# Engineering a nanobody against a Phage-Barnase-EndoU-ColicinE5/D-RelE like nuclease 2 domain

The target was a Phage-Barnase-EndoU-ColicinE5/D-RelE like nuclease 2 domain-containing protein, and the sequence used may represent just one of its domains. The binding site lay mainly on a helical surface, where a phenylalanine sat beside a row of glutamates.

Target sequence: MDVVKSKNDVSIRLTEERWFHVTEEHSEMAGYYFEVLETVEEPDAIYEGKAGECIAIREIEDGKNIVVVYRELSKEDGFVITAFLTKRKKQFERRRKIWKQ

Starting nanobody (VHH): EVQLLESGGGEVQPGGSLRLSCAASGFTFSSYPMSWYRQAPGKQREWVSIILRLGSTFYAESVKGRFTISRDNAKNTLYLQMSSLRAEDTAVYYCARKRPGAFLGDPGESGHYWGQGTLVTVKP

A model of the two together, with the target as the first chain:
């Protein structure tokens, strides 16, 4: 299990169980473990999800974006819910932006 | 072109310490996660540690609490401080620049840029 700080200075856990879930549902993520951690730590933007989760987005190559969905449970703890790659980040831009670099 | 040059290997007694260095050139060092790998005789290369661009560090379980990765972006240099060394730490240690999407355990060189390695021998 590894931990990084969010932009709100919250410790966000990437657990072995969540990583298994990510790679099971999004097999393209298998080599992107540390890029998930970097996206939480250093996103291009963060959007709010429908249930109050955080949607961090970072461009890693031309047109290829990593999306990391995480939740802050308190000021001191949170966890990664899921992650995936997309070329269509516009789907998130209608959501409330809660952080921008 | 990308160049990575390891140094600092040598012989130590069990329980001893060494500091490895990796001089980097040919790229903007501060813009990349950097990592250490090692290859023991007769074994596949294995991941040891990574340091991200903002300085967050992660370690293989076998070295947690004994090894410390660090970087000096002004000197384009990656370090591995090794302590409490054991016989099973005997290996050639490699500096690597990780490519996005490359597996940590991938011995293929298309996934990373590699140095030539430095030998660490922990005497029995």
């Amino acid at each position: 299990m590894d931990v990084v700080k969010s932009k709100n200075d919250v410790s966000i856990r990437l657990t072995e169980e969540r990583w298994f879930h990510v790679t099971e549902e999004h097999s393209e993520m298998a080599g992107y473990y540390f890029e998930v951690l970097e996206t939480v730590e250093e996103p291009d933007a963060i959007y709010e999800g429908k249930a109050g989760e955080c949607i961090a987005i970072r461009e890693i190559e031309d047109g290829k974006n990593i999306v990391v969905v995480y939740r802050e449970l308190s000021k001191e703890d949170g966890f990664v819910i899921t992650a995936f790659l997309t070329k269509r980040k516009k789907q998130f831009e209608r959501r409330r932006k809660i952080w921008k670099q | 072109e990308v160049q990575l040059l390891e140094s600092g290997g040598g012989e130590v007694q069990p329980g001893g310490s060494l500091r490895l260095s990796c001089a980097a050139s040919g790229f903007t060092f501060s813009s990349y996660p950097m990592s250490w790998y090692r290859q023991a005789p007769g074994k596949q290369r294995e991941w040891v540690s990574i340091i991200l661009r903002l300085g967050s560090t992660f370690y293989a379980e076998s070295v947690k609490g004994r090894f410390t990765i660090s970087r000096d972006n002004a000197k384009n240099t990656l370090y591995l401080q090794m302590s409490s060394l054991r016989a099973e730490d005997t290996a050639v240690y490699y500096c690597a620049r990780k490519r996005p999407g490359a597996f940590l355990g991938d011995p293929g060189e298309s996934g990373h840029y590699w140095g030539q390695g430095t030998l660490v021998t922990v005497k029995p």

Residues are numbered sequentially along each chain, not by an antibody convention. Every structure described here, like every gain, loss or tie, was computed rather than measured.

In the starting model, the binder's framework residue W47, CDR2 residues I50, L52 and F58, and CDR3 residue L104 gathered around target F34. Polar contacts flanked this cluster: binder R53 formed salt bridges with target E38 and E42, and binder K98 formed one with target E35. Each mutant was made from the best design so far, called the parent, and replaced it only by scoring above it.

## 1. S to I at position 56

Changing S to I at position 56 gave a mutant that scored below the parent. The serine, in CDR2, had made a hydrogen bond to target E41, and the mutant could not be placed reliably on the target. Isoleucine has no hydroxyl to offer a carboxylate, so the loss of that bond was a plausible cause.

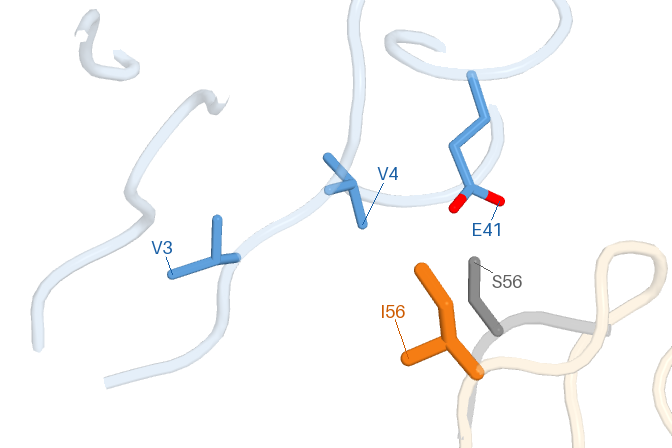
The mutation S to I at position 56, with the old side chain in gray, the new one in orange, and target V3, V4 and E41 in blue. Throughout, dashed lines are the polar contacts of just the one model drawn; the description keeps to bonds found in a majority of the models.

## 2. F to R at position 103

With F to R at position 103, the mutant scored above the parent. The CDR3 phenylalanine had rested against target A30 and G31, whereas arginine kept only the contact with A30. A positive charge may have suited the generally acidic surface, but no new salt bridge appeared, and the contacts alone did not explain the gain. R103 was carried forward.

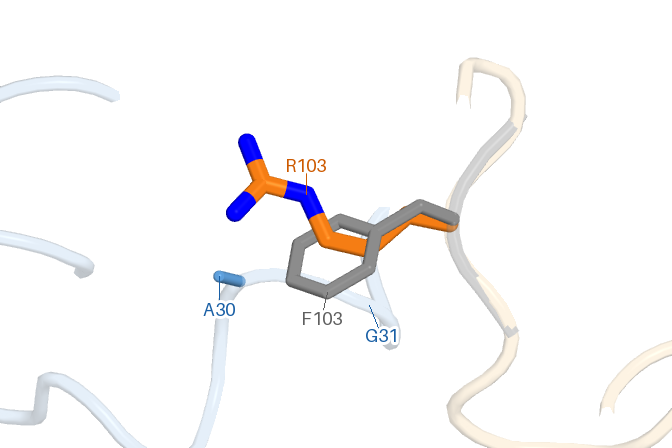
The mutation F to R at position 103, beside target A30 and G31.

## 3. G to Y at position 101

The mutant carrying G to Y at position 101 scored far below the parent. This CDR3 glycine had only grazed target G31, Y32 and E35, yet with tyrosine there was no dependable model of the complex. Glycine may have let the loop lie close to the target, in a space too tight for an aromatic ring.

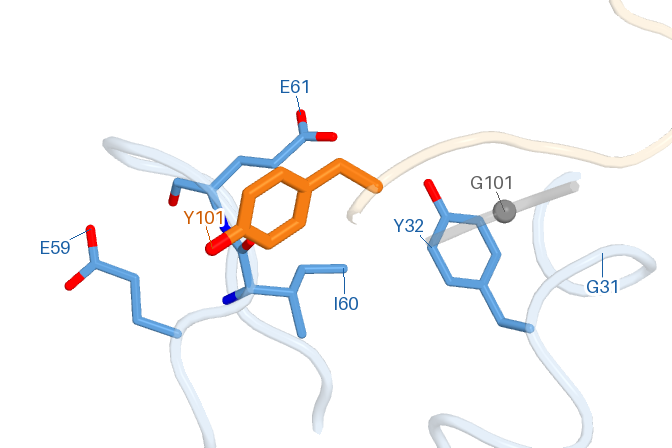
The mutation G to Y at position 101, laid onto the parent's pose, with target G31, Y32, E59, I60 and E61.

## 4. G to P at position 101 and L to V at position 104

Together, G to P at position 101 and L to V at position 104 scored far below the parent. The glycine had lain near target G31, Y32 and E35, and the leucine against target F34, but the mutant's position was uncertain. Proline restricts the backbone and lacks an amide hydrogen, while valine has less reach than leucine. Either CDR3 mutation, or both, could have been responsible.

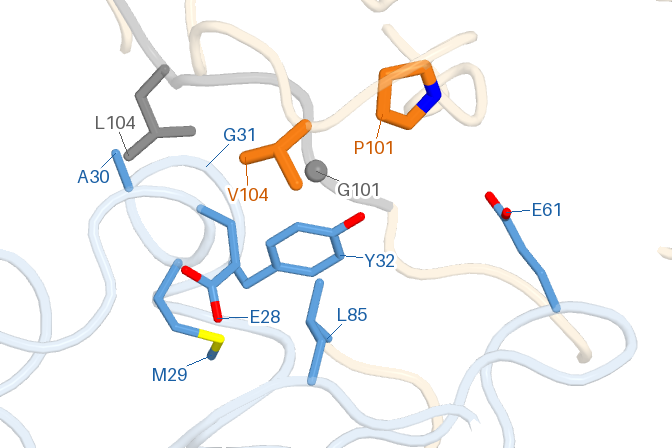
The mutations G to P at position 101 and L to V at position 104, laid onto the parent's pose, with target residues including A30, G31 and Y32.

## 5. G to A at position 101

After the mutation of G to A at position 101, the design scored far below the parent. Glycine's light contact with target G31, Y32 and E35 gave way to a complex that could not be modelled with confidence. Since alanine adds only a methyl group, the position probably either had no room for a side chain or needed a backbone conformation that favors glycine. Both readings also fit the tyrosine and proline mutants.

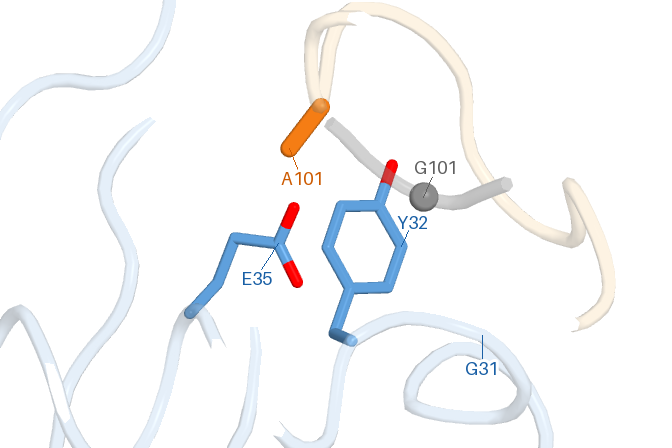
The mutation G to A at position 101, near target G31, Y32 and E35.

## 6. S to K at position 56 and F to Y at position 58

A mutant combining S to K at position 56 with F to Y at position 58 scored below the parent. Lysine gave up the hydrogen bond to target E41 and merely brushed target V3 and V4, forming no salt bridge despite its charge. Tyrosine kept the phenylalanine's contacts with target D2 and F34 but lost L37. Elsewhere, binder W47 lost its packing against target F34, as did binder P100 against target E35. The interface thus seemed to have loosened, although the effects of the two CDR2 mutations could not be separated.

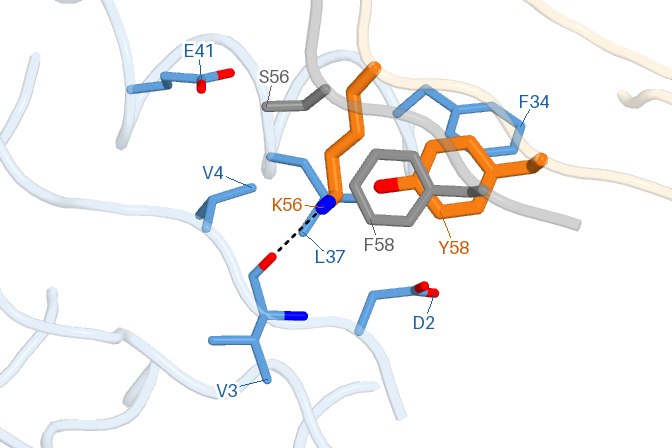
The mutations S to K at position 56 and F to Y at position 58, with target D2, V3, V4, F34, L37 and E41.

## 7. I to N at position 50 and L to F at position 104

Pairing I to N at position 50 with L to F at position 104 produced a mutant that scored far below the parent. Both original side chains had pressed on target F34, one from CDR2 and one from CDR3, and no convincing arrangement emerged without them. Asparagine may have put a polar amide into a hydrophobic cluster, and phenylalanine may have crowded it. Neither was tested alone.

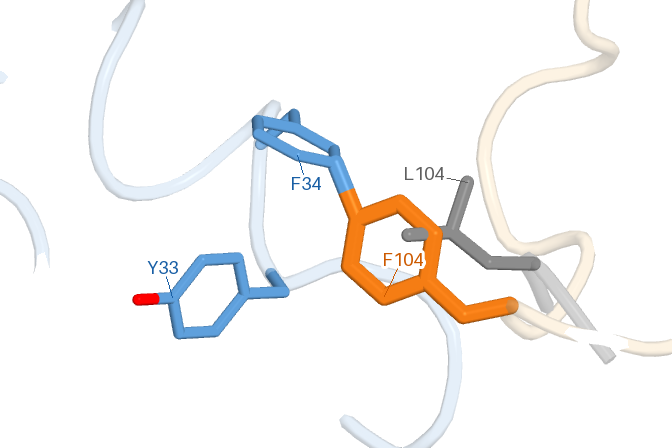
The mutation L to F at position 104, beside target Y33 and F34.

## 8. R to K at position 53

The mutant with R to K at position 53 scored about level with the parent. The CDR2 arginine had lain against target E38 and formed salt bridges with both E38 and E42. Lysine retained only the bridge to E42, and both side chains sat near the like charge of target R58. Keeping a positive charge near E42 therefore appeared sufficient at this position.

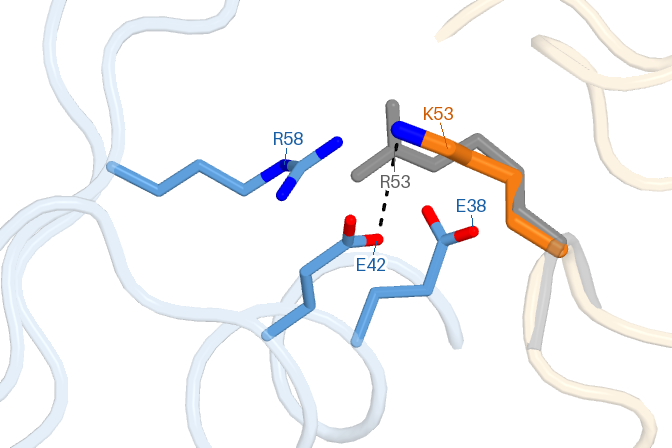
The mutation R to K at position 53, with target E38, E42 and R58.

## 9. P to W at position 100

Mutating P to W at position 100 left the design scoring far below the parent. Proline had rested on target E35, while the tryptophan mutant had no well-defined placement. The large indole may not have fitted, or losing proline's rigidity may have disturbed CDR3 next to the binder's sensitive G101.

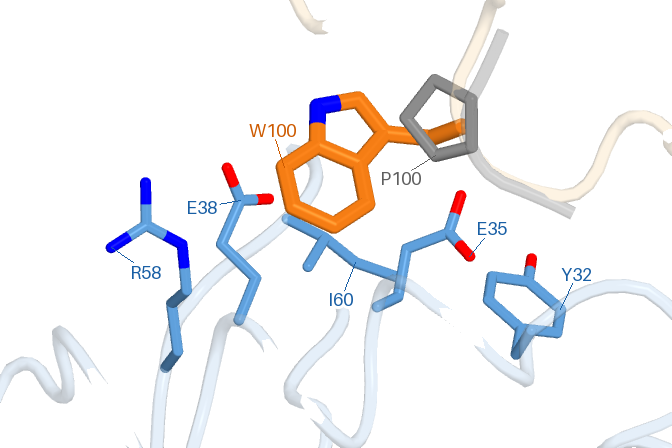
The mutation P to W at position 100, with target Y32, E35, E38, R58 and I60.

## 10. L to T at position 52

With L to T at position 52, the design scored far below the parent. In the parent, this CDR2 leucine packed against target E38, but the mutant's contacts could not be assigned reliably. Threonine is shorter and more polar, and probably covered less of the helix, including the nonpolar stem of that glutamate.

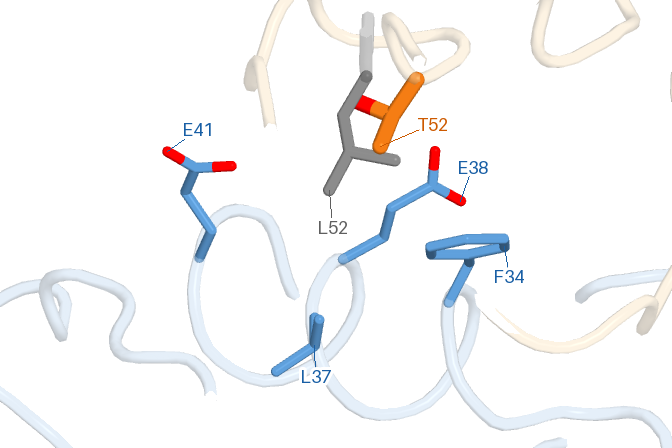
The mutation L to T at position 52, facing target F34, L37, E38 and E41.

## 11. K to R at position 98

The mutation of K to R at position 98 scored neither clearly above nor clearly below the parent. Arginine reproduced both interactions of the CDR3 lysine, a hydrogen bond to the backbone of target G31 and a salt bridge with target E35. Either long, positively charged hydrogen-bond donor apparently served, and the parent kept K98.

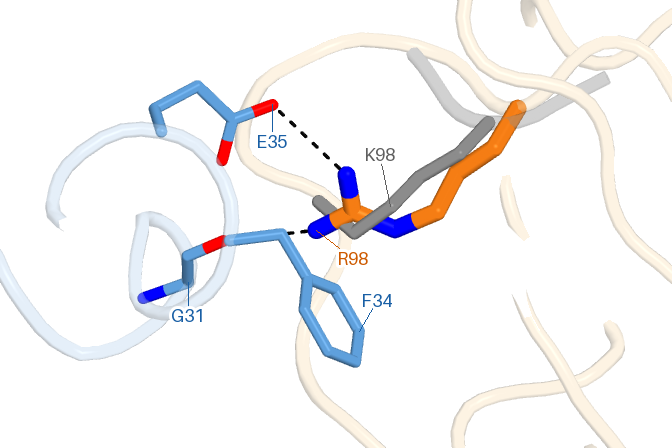
The mutation K to R at position 98, near target G31, F34 and E35.

## 12. L to K at position 52

The mutant bearing L to K at position 52 scored far below the parent. Leucine's contact with target E38 was replaced by no trustworthy arrangement of the two proteins. Although lysine could in principle pair with a glutamate, this position bordered the hydrophobic cluster around target F34, where burying a charge may have cost more than a salt bridge could repay.

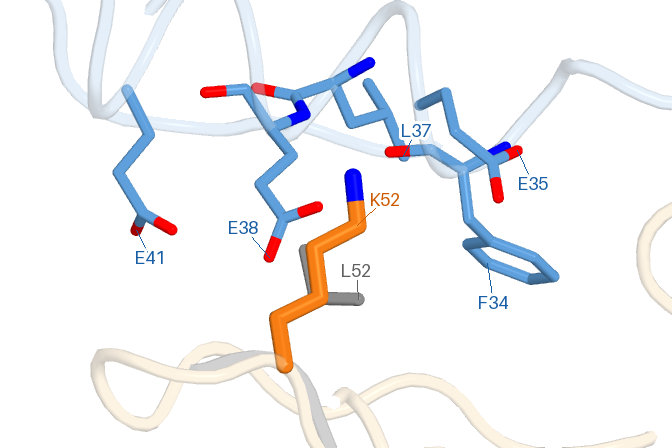
The mutation L to K at position 52, laid onto the parent's pose, with target F34, E35, L37, E38 and E41.

## 13. R to D at position 53

Changing R to D at position 53 yielded a mutant that scored far below the parent. Arginine had bridged to target E38 and E42, and with aspartate the binder's orientation became uncertain. Repulsion from those glutamates probably outweighed any attraction to target R58. Read alongside the tolerated lysine, this suggested that positive charge mattered more than which basic residue supplied it.

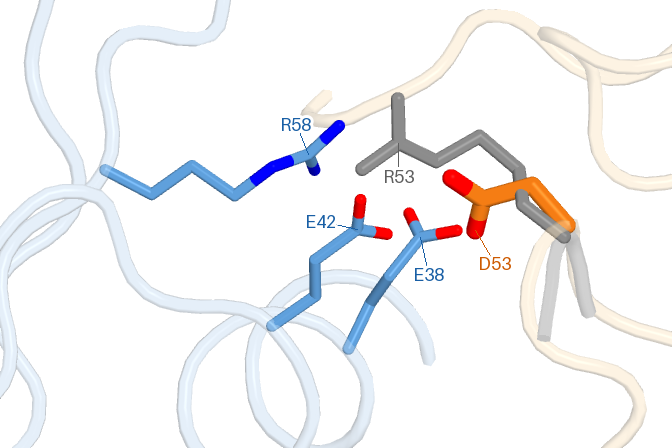
The mutation R to D at position 53, laid onto the parent's pose, with target E38, E42 and R58.

## 14. L to H at position 52

A mutation of L to H at position 52 scored far below the parent. Where leucine had leaned on target E38, histidine gave no reliable picture of the interface. Threonine, lysine and histidine differ widely in shape, but all are more polar than leucine, which pointed to polarity as their shared liability.

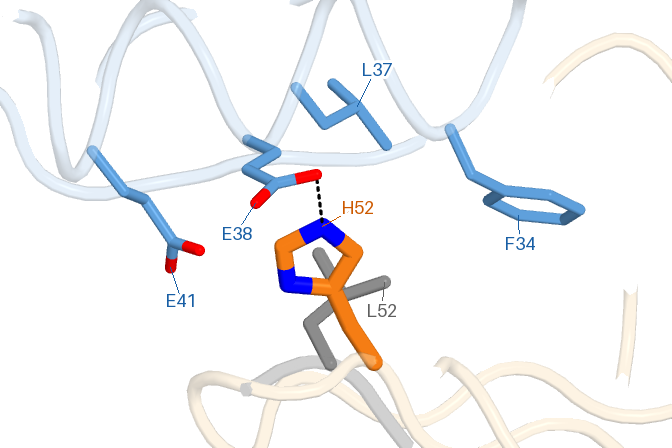
The mutation L to H at position 52, facing target F34, L37, E38 and E41.

## 15. P to K at position 33

The mutant with P to K at position 33 scored above the parent. The CDR1 proline had scarcely reached target E38. Lysine lay along target F34 and E35 and formed salt bridges with both E35 and E38, a match of charges that probably accounted for the gain.

Neighboring contacts adjusted as well. Binder R53 gave up its packing and salt bridge with target E38, binder P100 met target Y32, and binder G101 formed a backbone-to-backbone hydrogen bond with target G31. That close approach was consistent with the earlier preference for glycine. K33 joined R103 in the parent.

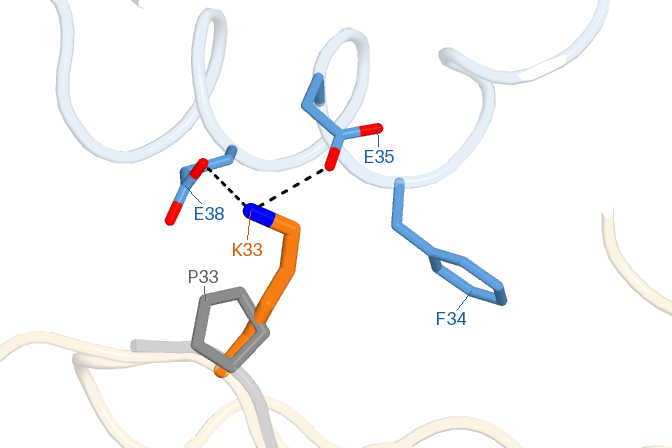
The mutation P to K at position 33, beside target F34, E35 and E38.

## 16. L to F at position 52 and L to I at position 104

Made together, L to F at position 52 and L to I at position 104 scored above the parent. At position 52, leucine had packed only against target E38, whereas phenylalanine spanned F34, L37 and E38. At position 104, isoleucine preserved the contact with target F34. Binder K33 no longer lay against that ring, and binder R53 was no longer close to the like charge of target R58.

The broader nonpolar contact of F52 offered a reasonable explanation, and one that agreed with the poor results for polar residues there. The gain, however, belonged to the pair, and both mutations were carried forward.

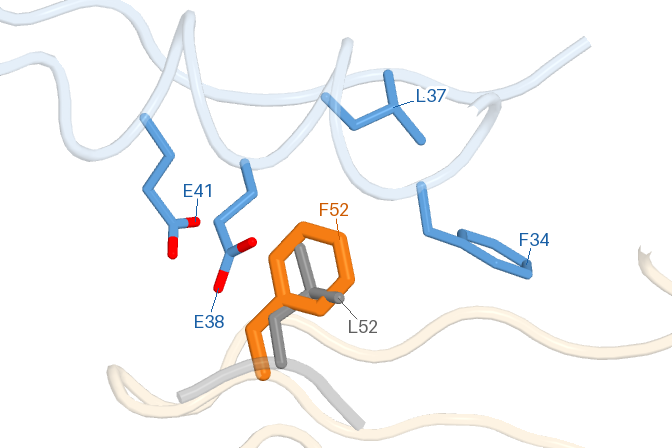
The mutation L to F at position 52, facing target F34, L37, E38 and E41.

## 17. K to V at position 33

With K to V at position 33, the mutant scored below the parent. Lysine had made packing contacts and salt bridges with target E35 and E38, while valine only skimmed E38, much as proline had. Binder K98 also lost its hydrogen bond to target G31 and its contact with target F34, and binder P100 came away from target E35.

Binder R99 gained a salt bridge with target E61 and binder R103 a contact with target G31, but binder R53 again approached target R58. The result supported the inference that position 33 benefited from lysine's reach and charge.

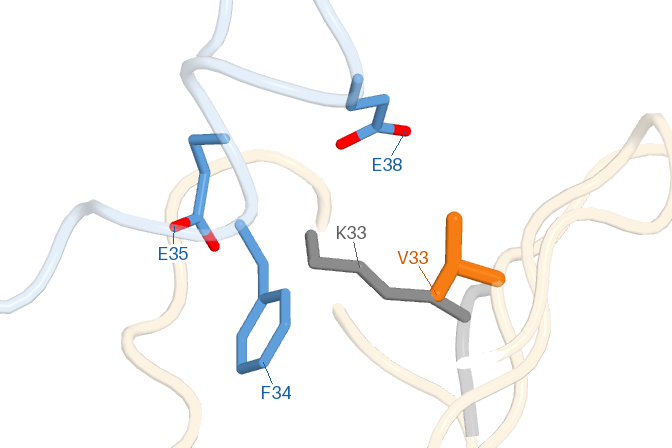
The mutation K to V at position 33, beside target F34, E35 and E38.

## 18. F to L at position 52 and S to G at position 56

The combination of F to L at position 52 and S to G at position 56 scored far below the parent. Leucine touched target E38 and E41, giving up the ring's contacts with F34 and L37. Glycine bonded to target E41 through its backbone, in place of serine's hydrogen bond.

The binder also shifted as a whole. Its K33 lost both packing and a salt bridge with target E35, and its I50 left target F34. New contacts did not compensate: a salt bridge from binder K64 to target D2, packing of binder R103 against target Y32, and a hydrogen bond from the backbone of binder I104 to target E35. F52 and S56 may have helped hold CDR2 in register on the helix, though their separate shares remained unknown.

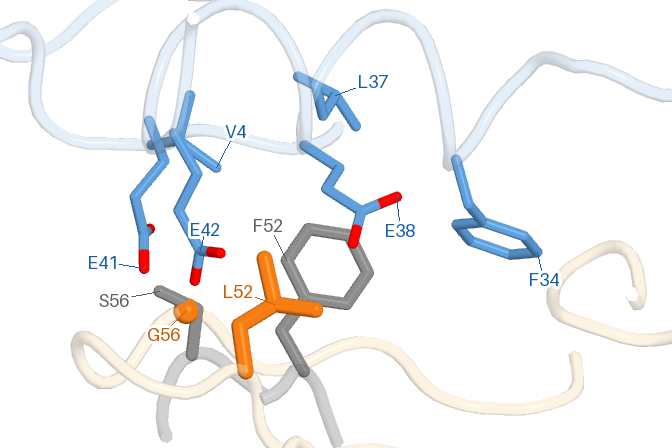
The mutations F to L at position 52 and S to G at position 56, with target V4, F34, L37, E38, E41 and E42.

## The best design and what the target wants

The best design was mutant 16, which scored far above the starting nanobody and had a confidently predicted interface. It carried P to K at position 33, L to F at position 52, F to R at position 103 and L to I at position 104.

Final sequence: EVQLLESGGGEVQPGGSLRLSCAASGFTFSSYKMSWYRQAPGKQREWVSIIFRLGSTFYAESVKGRFTISRDNAKNTLYLQMSSLRAEDTAVYYCARKRPGARIGDPGESGHYWGQGTLVTVKP

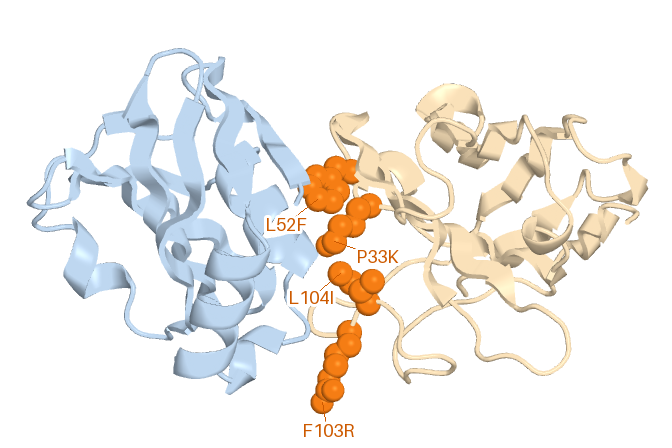
The whole final complex, with the target in pale blue, the binder in pale orange, and the side chains that differ from the start as orange spheres.

The predictions favored a hydrophobic cluster around target F34, built from binder W47, I50, F52, F58 and I104, with the two phenylalanines also covering target L37. Around it, they favored long, positive side chains facing the target's glutamates: lysine at binder position 33 for E35 and E38, and either lysine or arginine at position 53 for E42 and at position 98 for E35. Binder L54 lay against target E41 and E42, and the small hydroxyl-bearing S56 suited E41. In CDR3, the preferred residues were proline at 100, glycine at 101 and, for reasons the contacts left unclear, arginine over phenylalanine at 103.

The models argued against polar or charged residues at binder position 52, a negative charge at 53, short nonpolar residues at 33, loss of the hydroxyl at 56, a bulky ring at 100 and even a small side chain at 101. Overall, they favored a binder that kept its center nonpolar, placed positive charges where they could reach the glutamates, and let the CDR3 backbone lie close to target G31.